The target is the cell division protein ZapD from Thioalkalivibrio.

Target sequence: MSQSLTFEQPLHERVRLLLRLEALNARFGDALESGRAFDHHEALVSLVDIYALVTRVDIKRELMGEIERQTVNLTRLANQPGIDADRFRETMDAQKRLHDALEEQAGALDHRVRGSEFFSSVRQRMALPGGAFDFDLPIYHYWLAQPNQARTELLLEWFQPLNTVAEATAQVLRYMRHSGNAEPVTAEDGYFERNLDTAHAWQLIRVTVDPALGVYPEISGGRQRFTVRFFAPGDFRERPVPAHVDVPFRLCCCAI

Starting nanobody, numbered sequentially along the chain: EVQLVESGGGLVQAGDSLRLSCTASGRISDIYRAAWFRQAPGKEREFVSVISWRSGGTDYADSVRGRFSISADSAKNTVYLQMNSLKPEDTAVYYCAVSRIFRAGYGGSPSRYDHWGQGTQVTVSS

Here is the predicted structure of the unmutated complex.
Amino acid sequence: MSQSLTFEQPLHERVRLLLRLEALNARFGDALESGRAFDHHEALVSLVDIYALVTRVDIKRELMGEIERQTVNLTRLANQPGIDADRFRETMDAQKRLHDALEEQAGALDHRVRGSEFFSSVRQRMALPGGAFDFDLPIYHYWLAQPNQARTELLLEWFQPLNTVAEATAQVLRYMRHSGNAEPVTAEDGYFERNLDTAHAWQLIRVTVDPALGVYPEISGGRQRFTVRFFAPGDFRERPVPAHVDVPFRLCCCAI
Amino acid sequence: EVQLVESGGGLVQAGDSLRLSCTASGRISDIYRAAWFRQAPGKEREFVSVISWRSGGTDYADSVRGRFSISADSAKNTVYLQMNSLKPEDTAVYYCAVSRIFRAGYGGSPSRYDHWGQGTQVTVSS
């Protein structure tokens, strides 16, 4: 019946990193699937950003650490009544396989792009507004003119080392998102706050609202509590104003 | 290039079980996800189930959840679909498909899959 739009606030820097990587992976995949040269340009832009992100941090260590953390928490939950033993076993097996796959993956993640002068040239030009024009980088203009299949093959080869990282990111975030119970709540006068029980390591706050209400939330998290404040953007031409109305939304606080 | 061959289809009665196999050959090191789709006469191809070749993670269409089970044997380069409690509405040509990259979310779009098998007929009589 109602439409919904979900806003997510990471409460931990690792979660922020994973949410960014998830978004870039999705952009790459969507752009690659399109098949148009303009979209393959966007796929390559996304790929440059992915590699910039995963070479600045030890993403494999971050993911292995998060999988280990989640495994402990999921095991603790499995000791509670009403747990489906077969589903738990499948989850543990999937977690172990991804952890092992990340550990076994040899070499730097960027090994397929590191030696490519073409990739490096595109990366350098992308730092400029409109910097990938044909007069700036004729080889790139030529590549965009190649058949869809040829462009797709190169993009897939360059993405291949990221497959396990992408899957682990998605799996970690999926378990995290499904660990909380969505509950209906109301932001009285456009404002909501809640204390977070220190017995749990809260990772992510999810707020789902009907966009037809004409408001959007800003979520701010503190050490042991968070706030949600709604604003009315109007038609995006003036400064958003606080929404001085009661706003119903669904709240999910995720601890896994 | 990857080639996919499905087998195990046939005619069965409602309530029966059937196991489909899909064996991959060629450049199989590139496979990252495998899926089953099906197409009934006069209908569009619809998603049945998907498995990650690496993690073993699975997902199912709601219409088959709890009745069908997908699995993979990487040593044999084969993916299976175990179909239990079959119904006449499960009658369709079943297709195996694979993808070389991971894509998050619902695995149900045919456009996400790079290679397809020829299909195997499953007919469930009442």
């Amino acid at each position: 019946m109602s439409q919904s739009l979900t806003f997510e606030q990471p409460l931990h820097e690792r979660v922020r990193l994973l949410l960014r990587l998830e978004a870039l992976n999705a952009r790459f995949g969507d752009a690659l699937e399109s098949g148009r040269a303009f979209d393959h340009h966007e796929a390559l832009v996304s790929l440059v950003d992915i590699y910039a992100l995963v070479t600045r941090v030890d993403i494999k260590r971050e993911l292995m650490g998060e999988i280990e953390r989640q495994t402990v928490n999921l095991t603790r939950l499995a000791n509670q009544p009403g747990i489906d033993a077969d589903r738990f076993r499948e989850t543990m097996d999937a977690q172990k396989r991804l952890h092992d796959a990340l550990e076994e993956q040899a070499g730097a993640l960027d090994h397929r792009v590191r030696g490519s002068e073409f990739f490096s040239s595109v990366r350098q030009r992308m730092a400029l507004p409109g910097g990938a024009f044909d007069f700036d980088l004729p080889i790139y203009h030529y590549w965009l003119a190649q058949p869809n299949q040829a462009r797709t093959e190169l993009l897939l080869e360059w993405f291949q080392p990221l497959n396990t990282v992408a899957e682990a990111t998605a799996q970690v975030l999926r378990y995290m998102r499904h660990s909380g119970n969505a509950e209906p709540v109301t932001a009285e006068d456009g404002y909501f706050e809640r204390n977070l029980d220190t017995a749990h390591a809260w990772q992510l706050i999810r707020v789902t609202v009907d966009p037809a209400l004409g408001v959007y939330p800003e979520i701010s998290g503190g050490r042991q509590r968070f706030t949600v404040r709604f604003f009315a953007p109007g038609d995006f031409r003036e400064r958003p104003v606080p929404a001085h109305v009661d706003v119903p939304f669904r709240l999910c606080c995720c601890a896994i | 290039e990857v080639q996919l061959v499905e087998s195990g289809g046939g005619l069965v009665q409602a309530g029966d079980s059937l196991r489909l196999s899909c064996t991959a050959s060629g450049r199989i090191s590139d496979i990252y996800r495998a899926a089953w789709f099906r197409q009934a006469p006069g209908k569009e191809r619809e998603f049945v189930s998907v498995i990650s070749w690496r993690s073993g993670g699975t997902d199912y269409a709601d219409s088959v959840r709890g009745r069908f089970s997908i699995s993979a044997d990487s040593a044999k380069n084969t993916v299976y679909l175990q179909m239990n409690s079959l119904k006449p509405e499960d009658t369709a040509v079943y297709y195996c498909a694979v993808s070389r990259i991971f894509r998050a979310g619902y695995g149900g779009s045919p456009s996400r899959y790079d290679h397809w098998g020829q299909g195997t007929q499953v007919t469930v009589s009442s």

All structures and changes in binding described here are computed predictions, and none has been confirmed by measurement.

Trial 1 makes three CDR3 replacements, F102N, S111G and R112Q, in the template (the best design so far, here the starting nanobody). F102 packs against target A166, E167 and A170 and hydrogen-bonds through its backbone to N163. S111 hydrogen-bonds to target E33, which R112 only grazes. Computed against the template, the outcome is strongly negative for binding. The variant has no reliable pose. Losing the aromatic cover over two helical alanines may matter, but the replacements cannot be separated.

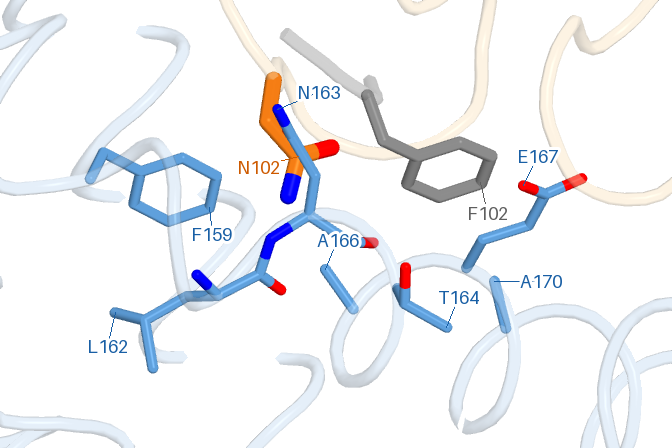
F102N superposed on the template's pose near target N163, A166, E167 and A170, with the old side chain gray, the new one orange and target residues blue. Each close-up shows one of several predicted models, with close polar atoms joined by dashes; only those that persist from model to model count as bonds in the text.

Trial 2 combines R100F and A104M in CDR3. R100 forms a salt bridge with target E153, lies against L156 and makes a backbone hydrogen bond to N163, while A104 brushes target A170. Against the template, the pair is predicted to give a much poorer binder. Its placement is uncertain, so crowding by either bulky side chain is only a possible cause.

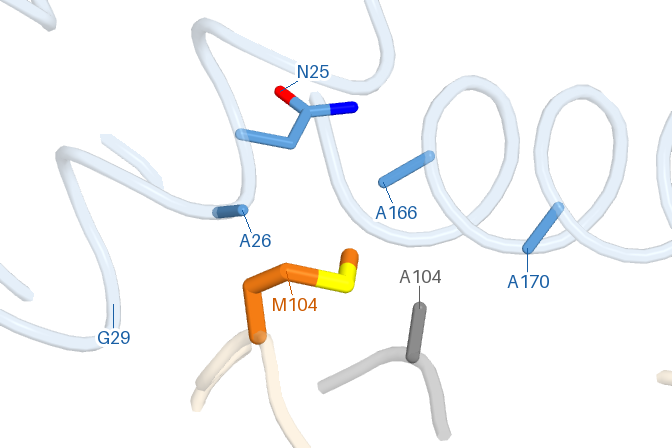
A104M superposed on the template's pose, near target A26, G29 and A170.

Trial 3 introduces D30N in CDR1 with I101Q and F102M. Binder D30 scarcely reaches target Q160, I101 rests on target L156 and F159, and F102 covers A166, E167 and A170. The prediction is far worse than for the template, and no dependable pose emerges. A polar glutamine probably suits the leucine and phenylalanine poorly, and flexible methionine may not substitute for a flat ring.

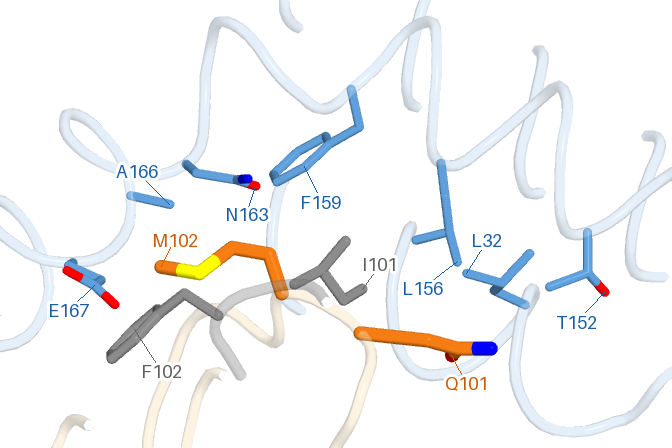
F102M and I101Q with target L156, F159, N163 and A166.

Trial 4 pairs Y32H in CDR1 with A104P. Y32 packs against target N163 and E167, hydrogen-bonding to the backbone of the first and to the second, and A104 lies at the edge of target A170. The variant, set against the template, is a much weaker predicted binder. H32 keeps everything except the bond to N163, and P104 meets target N25 and A26. Binder R103 loses its contacts with target G29 and its salt bridge to D30, which binder R112 takes up. Proline may be distorting the neighboring loop, though the histidine could also contribute.

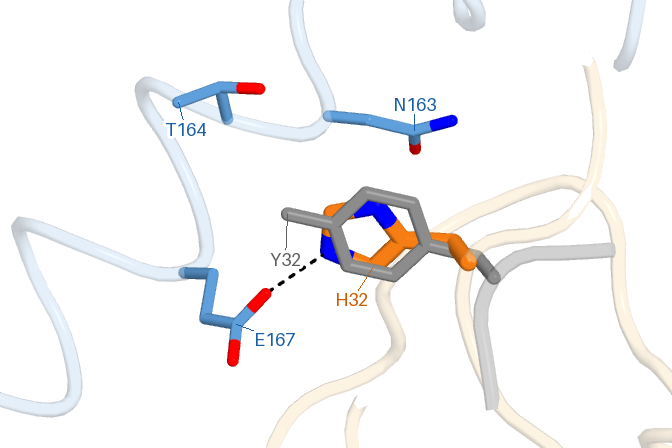
Y32H with target N163, T164 and E167.

Trial 5 tests G56Y in CDR2 and S109M in CDR3, whose original residues lightly touch target R97 and E33, respectively. The computed effect on binding is strongly negative. Y56 packs against R97, and M109 has no persistent target contact. These contacts do not explain so large a drop.

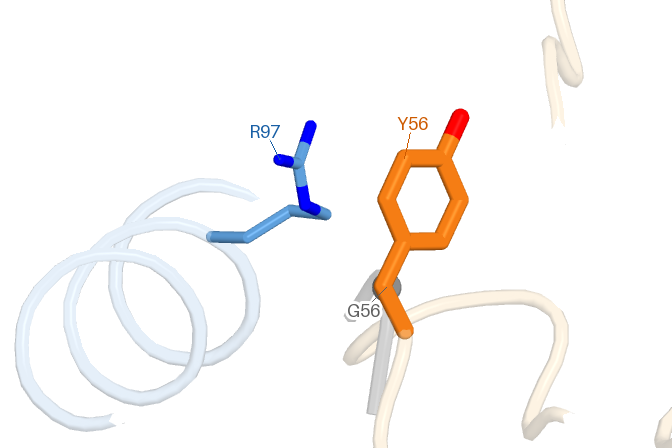
G56Y beside target R97.

Trial 6 makes Y32F, S52R and R100L. Y32 and the CDR2 residue S52 both hydrogen-bond to target E167, and R100 contacts target E153, L156 and N163. These replacements are predicted to leave a far poorer binder than the template, with no settled pose. Both hydroxyls that bond to E167 from these positions are gone, and arginine, despite its complementary charge, may be too long for the serine's place.

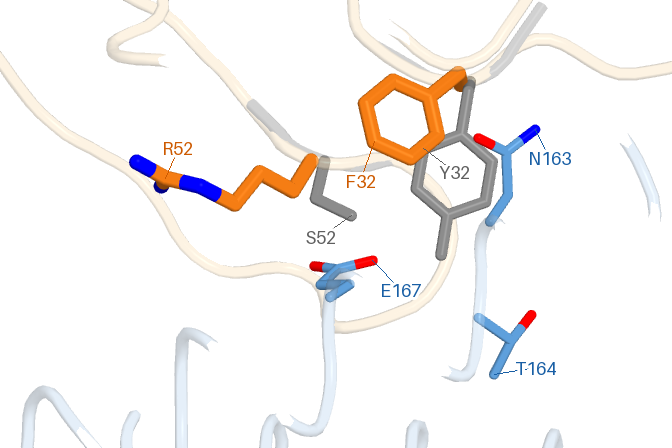
Y32F and S52R superposed on the template's pose, with target N163, T164 and E167.

Trial 7 combines S29D in CDR1 with R100E and F102G. S29 grazes target Q160, R100 pairs with target E153, and F102 lies over A166, E167 and A170. Relative to the template, modelled binding is much worse, and the binder cannot be placed reliably. Plausibly, E100 is repelled by E153, while glycine removes the ring's packing and loosens the loop.

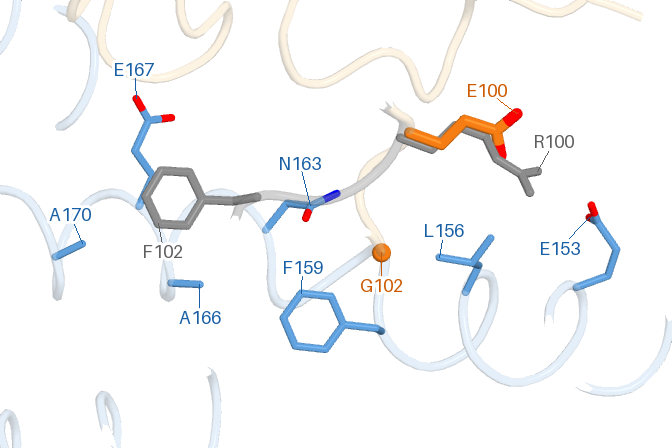
F102G and R100E superposed on the template's pose, with target E153, L156, A166 and A170.

Trial 8 introduces R100N and R103H. R100 contacts target E153, L156 and N163. R103, also in CDR3, packs against target G29, hydrogen-bonds to its backbone and forms salt bridges with D30 and E33. This variant is expected to bind far more weakly than the template. Its pose is unresolved, but a short, mostly neutral histidine seems unlikely to bridge both acids.

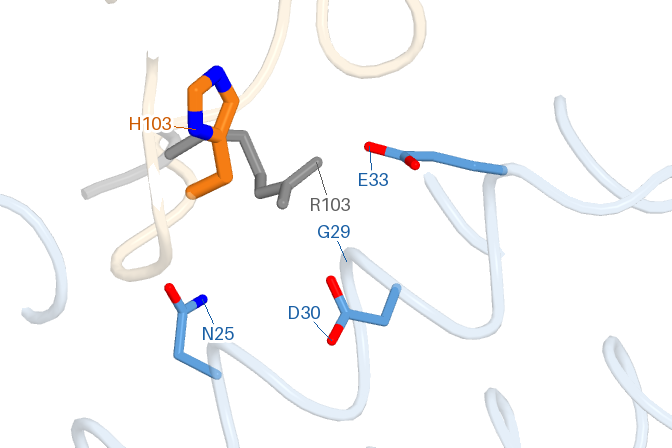
R103H with target G29, D30 and E33.

Trial 9 pairs G57I in CDR2 with I101Y. G57 has no lasting target contact, and I101 sits on target L156 and F159. Computed against the template, the outcome is positive for binding. I57 packs against target A94 and Q171. Y101 keeps the isoleucine's partners, reaches target L32 and hydrogen-bonds to E33, while binder S111 loses its bond to that residue. Added nonpolar contact at either site may account for the gain, and tyrosine appears suited to a hydrophobic patch bordered by an acid. Both replacements enter the template.

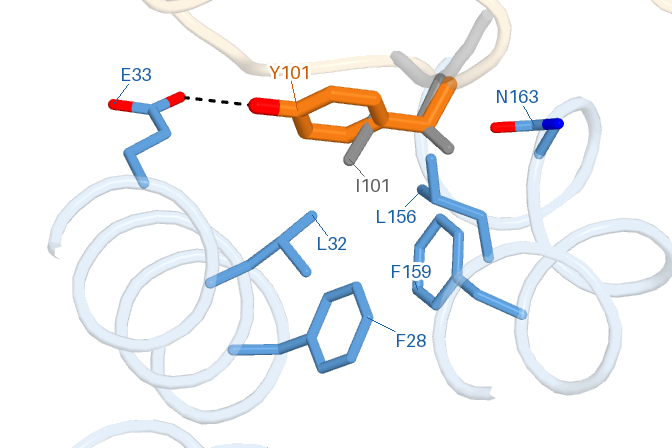
I101Y with target L32, E33, L156 and F159.

Trial 10 makes Y106R and D114E in CDR3. Y106 has no stable target contact, and D114 just reaches target L156. The pair is predicted to give a better binder than the template. E114 now packs against L156, R106 still has no steady partner, and binder R103 loses its hydrogen bond to the target G29 backbone. Glutamate's extra methylene may help, as may a positive charge facing an acidic surface, but the contacts explain the gain only partly. Both replacements are carried forward.

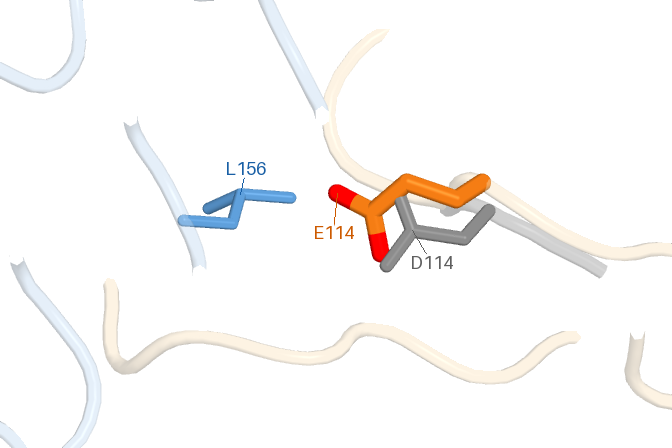
D114E beside target L156.

Trial 11 tests R103D and R112A. In this template, R103 hydrogen-bonds to the target A26 backbone, lies against G29 and forms salt bridges with D30 and E33. R112 also pairs with target E33. The prediction is worse than for the template. D103 only skims G29, A112 loses contact, and binder Y101 releases E33. Binder R106 now bridges D30 and E33, and S111 bonds to E33. This may soften the likely cost of removing two positive charges and placing an acid near acids.

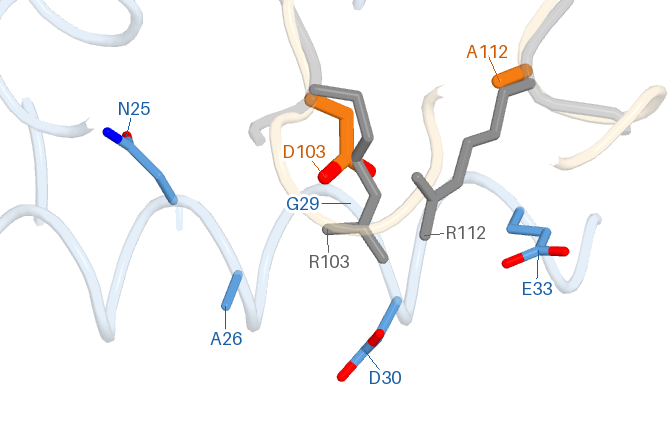
R103D and R112A with target A26, G29, D30 and E33.

Trial 12 combines F102L, R103K and R112F. F102 covers target A166, E167 and A170, R103 bridges target D30 and E33, and R112 pairs with E33. Set against the template, the variant is a much weaker predicted binder and lacks a credible pose. Leucine stays hydrophobic and lysine stays positive, so ring shape or arginine's multiple hydrogen bonds may matter, although F112 could also be responsible.

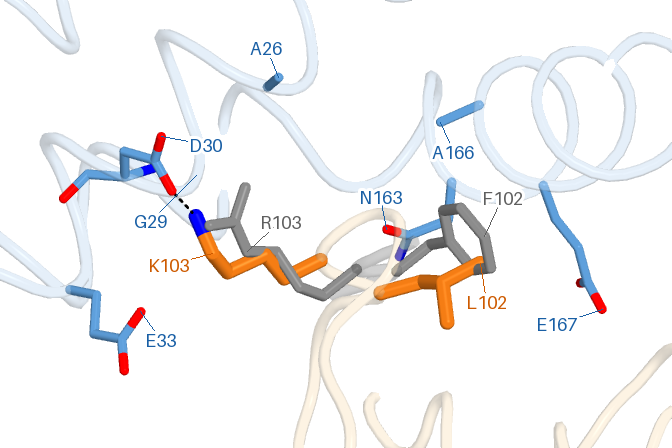
R103K and F102L with target D30, E33, A166 and E167.

Trial 13 introduces Y32Q and Y101L. Y32 packs against and hydrogen-bonds to target N163 and E167. Y101 contacts target L32, L156 and F159 and bonds to E33. The computed outcome is roughly flat for binding. Q32 retains only packing on N163, L101 meets target F28 and F159, and binder S52 loses its bond to E167. New hydrogen bonds may compensate: binder R54 to target T164, R103 to the G29 backbone and S109 to E33. The template is kept.

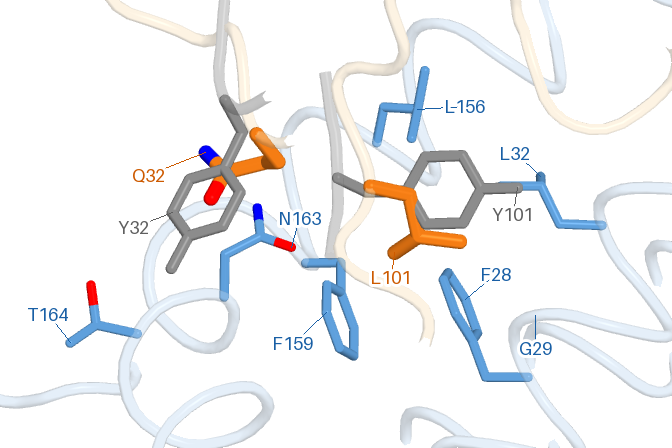
Y101L and Y32Q with target F28, F159, N163 and T164.

Trial 14 makes R54T in CDR2 with R100L and R112Y. R54 rests on target A101, R100 contacts target E153, L156 and N163, and R112 forms a salt bridge with target E33. Against the template, the replacements are predicted to yield a better binder. L100 keeps the L156 packing and the backbone bond to N163. T54 lightly touches several target residues, including L98 and E167, and Y112 grazes E33, which now pairs with binder R106. Binder Y32 loses its bond to N163, and Y101 its packing on E33. The source of the gain is unclear, but the salt bridge from position 100 appears dispensable here, suggesting that R100L alone does not explain trial 6. All three replacements are retained.

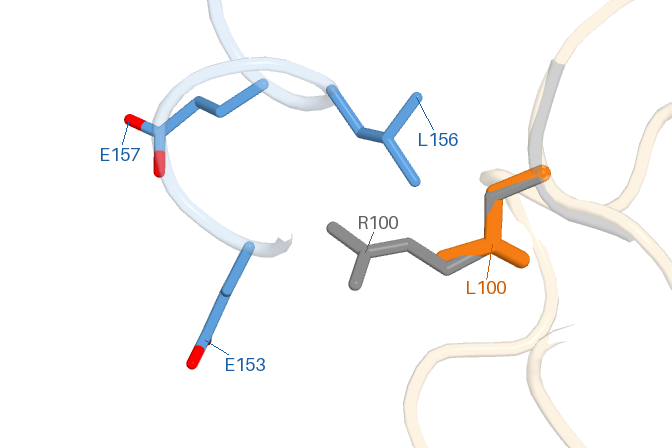
R100L with target E153, L156 and E157.

The best design carries R54T, G57I, R100L, I101Y, Y106R, R112Y and D114E. It is predicted to bind far better than the starting nanobody, with a confidently modelled interface.

Final sequence: EVQLVESGGGLVQAGDSLRLSCTASGRISDIYRAAWFRQAPGKEREFVSVISWTSGITDYADSVRGRFSISADSAKNTVYLQMNSLKPEDTAVYYCAVSLYFRAGRGGSPSYYEHWGQGTQVTVSS

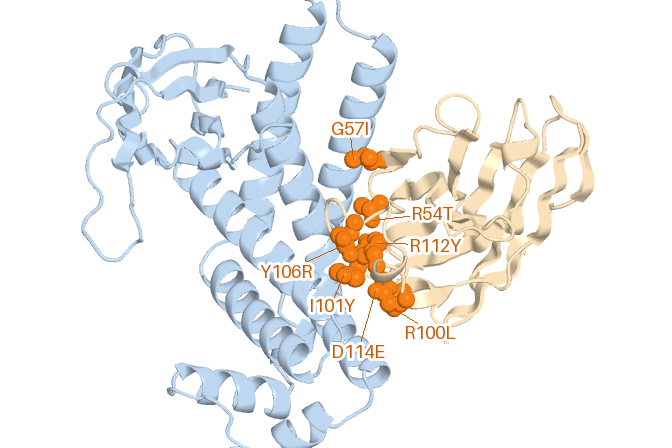
The final complex, with the target pale blue, the binder pale orange and side chains that differ from the start as orange spheres.

The predictions favor a binder that covers the nonpolar surface of the target's helices and answers the surrounding acids. Binder F102 lies over target A166 and A170, and every variant lacking it fares badly, although it is never replaced alone. Position 101 favors a hydrophobic side chain against target F159, with tyrosine also reaching L32, L156 and E33. Binder L100 and E114 pack against target L156, and I57 against A94 and Q171. The backbone at positions 100 and 102 bonds to target N163.

Among polar contacts, the predictions favor arginines at binder 103 and 106 for target D30 and E33, and hydroxyls at 32, 52 and 55 for target E167, though trial 13 suggests some can be traded. Binder R27 pairs with target E153, while binder E1 remains unfavorably close to that acid. Disfavored, always in combination with other replacements, are loss of the ring at 102, glutamine at 101, acids at 100 or 103, proline or methionine at 104, and bulky residues at 52 or 56.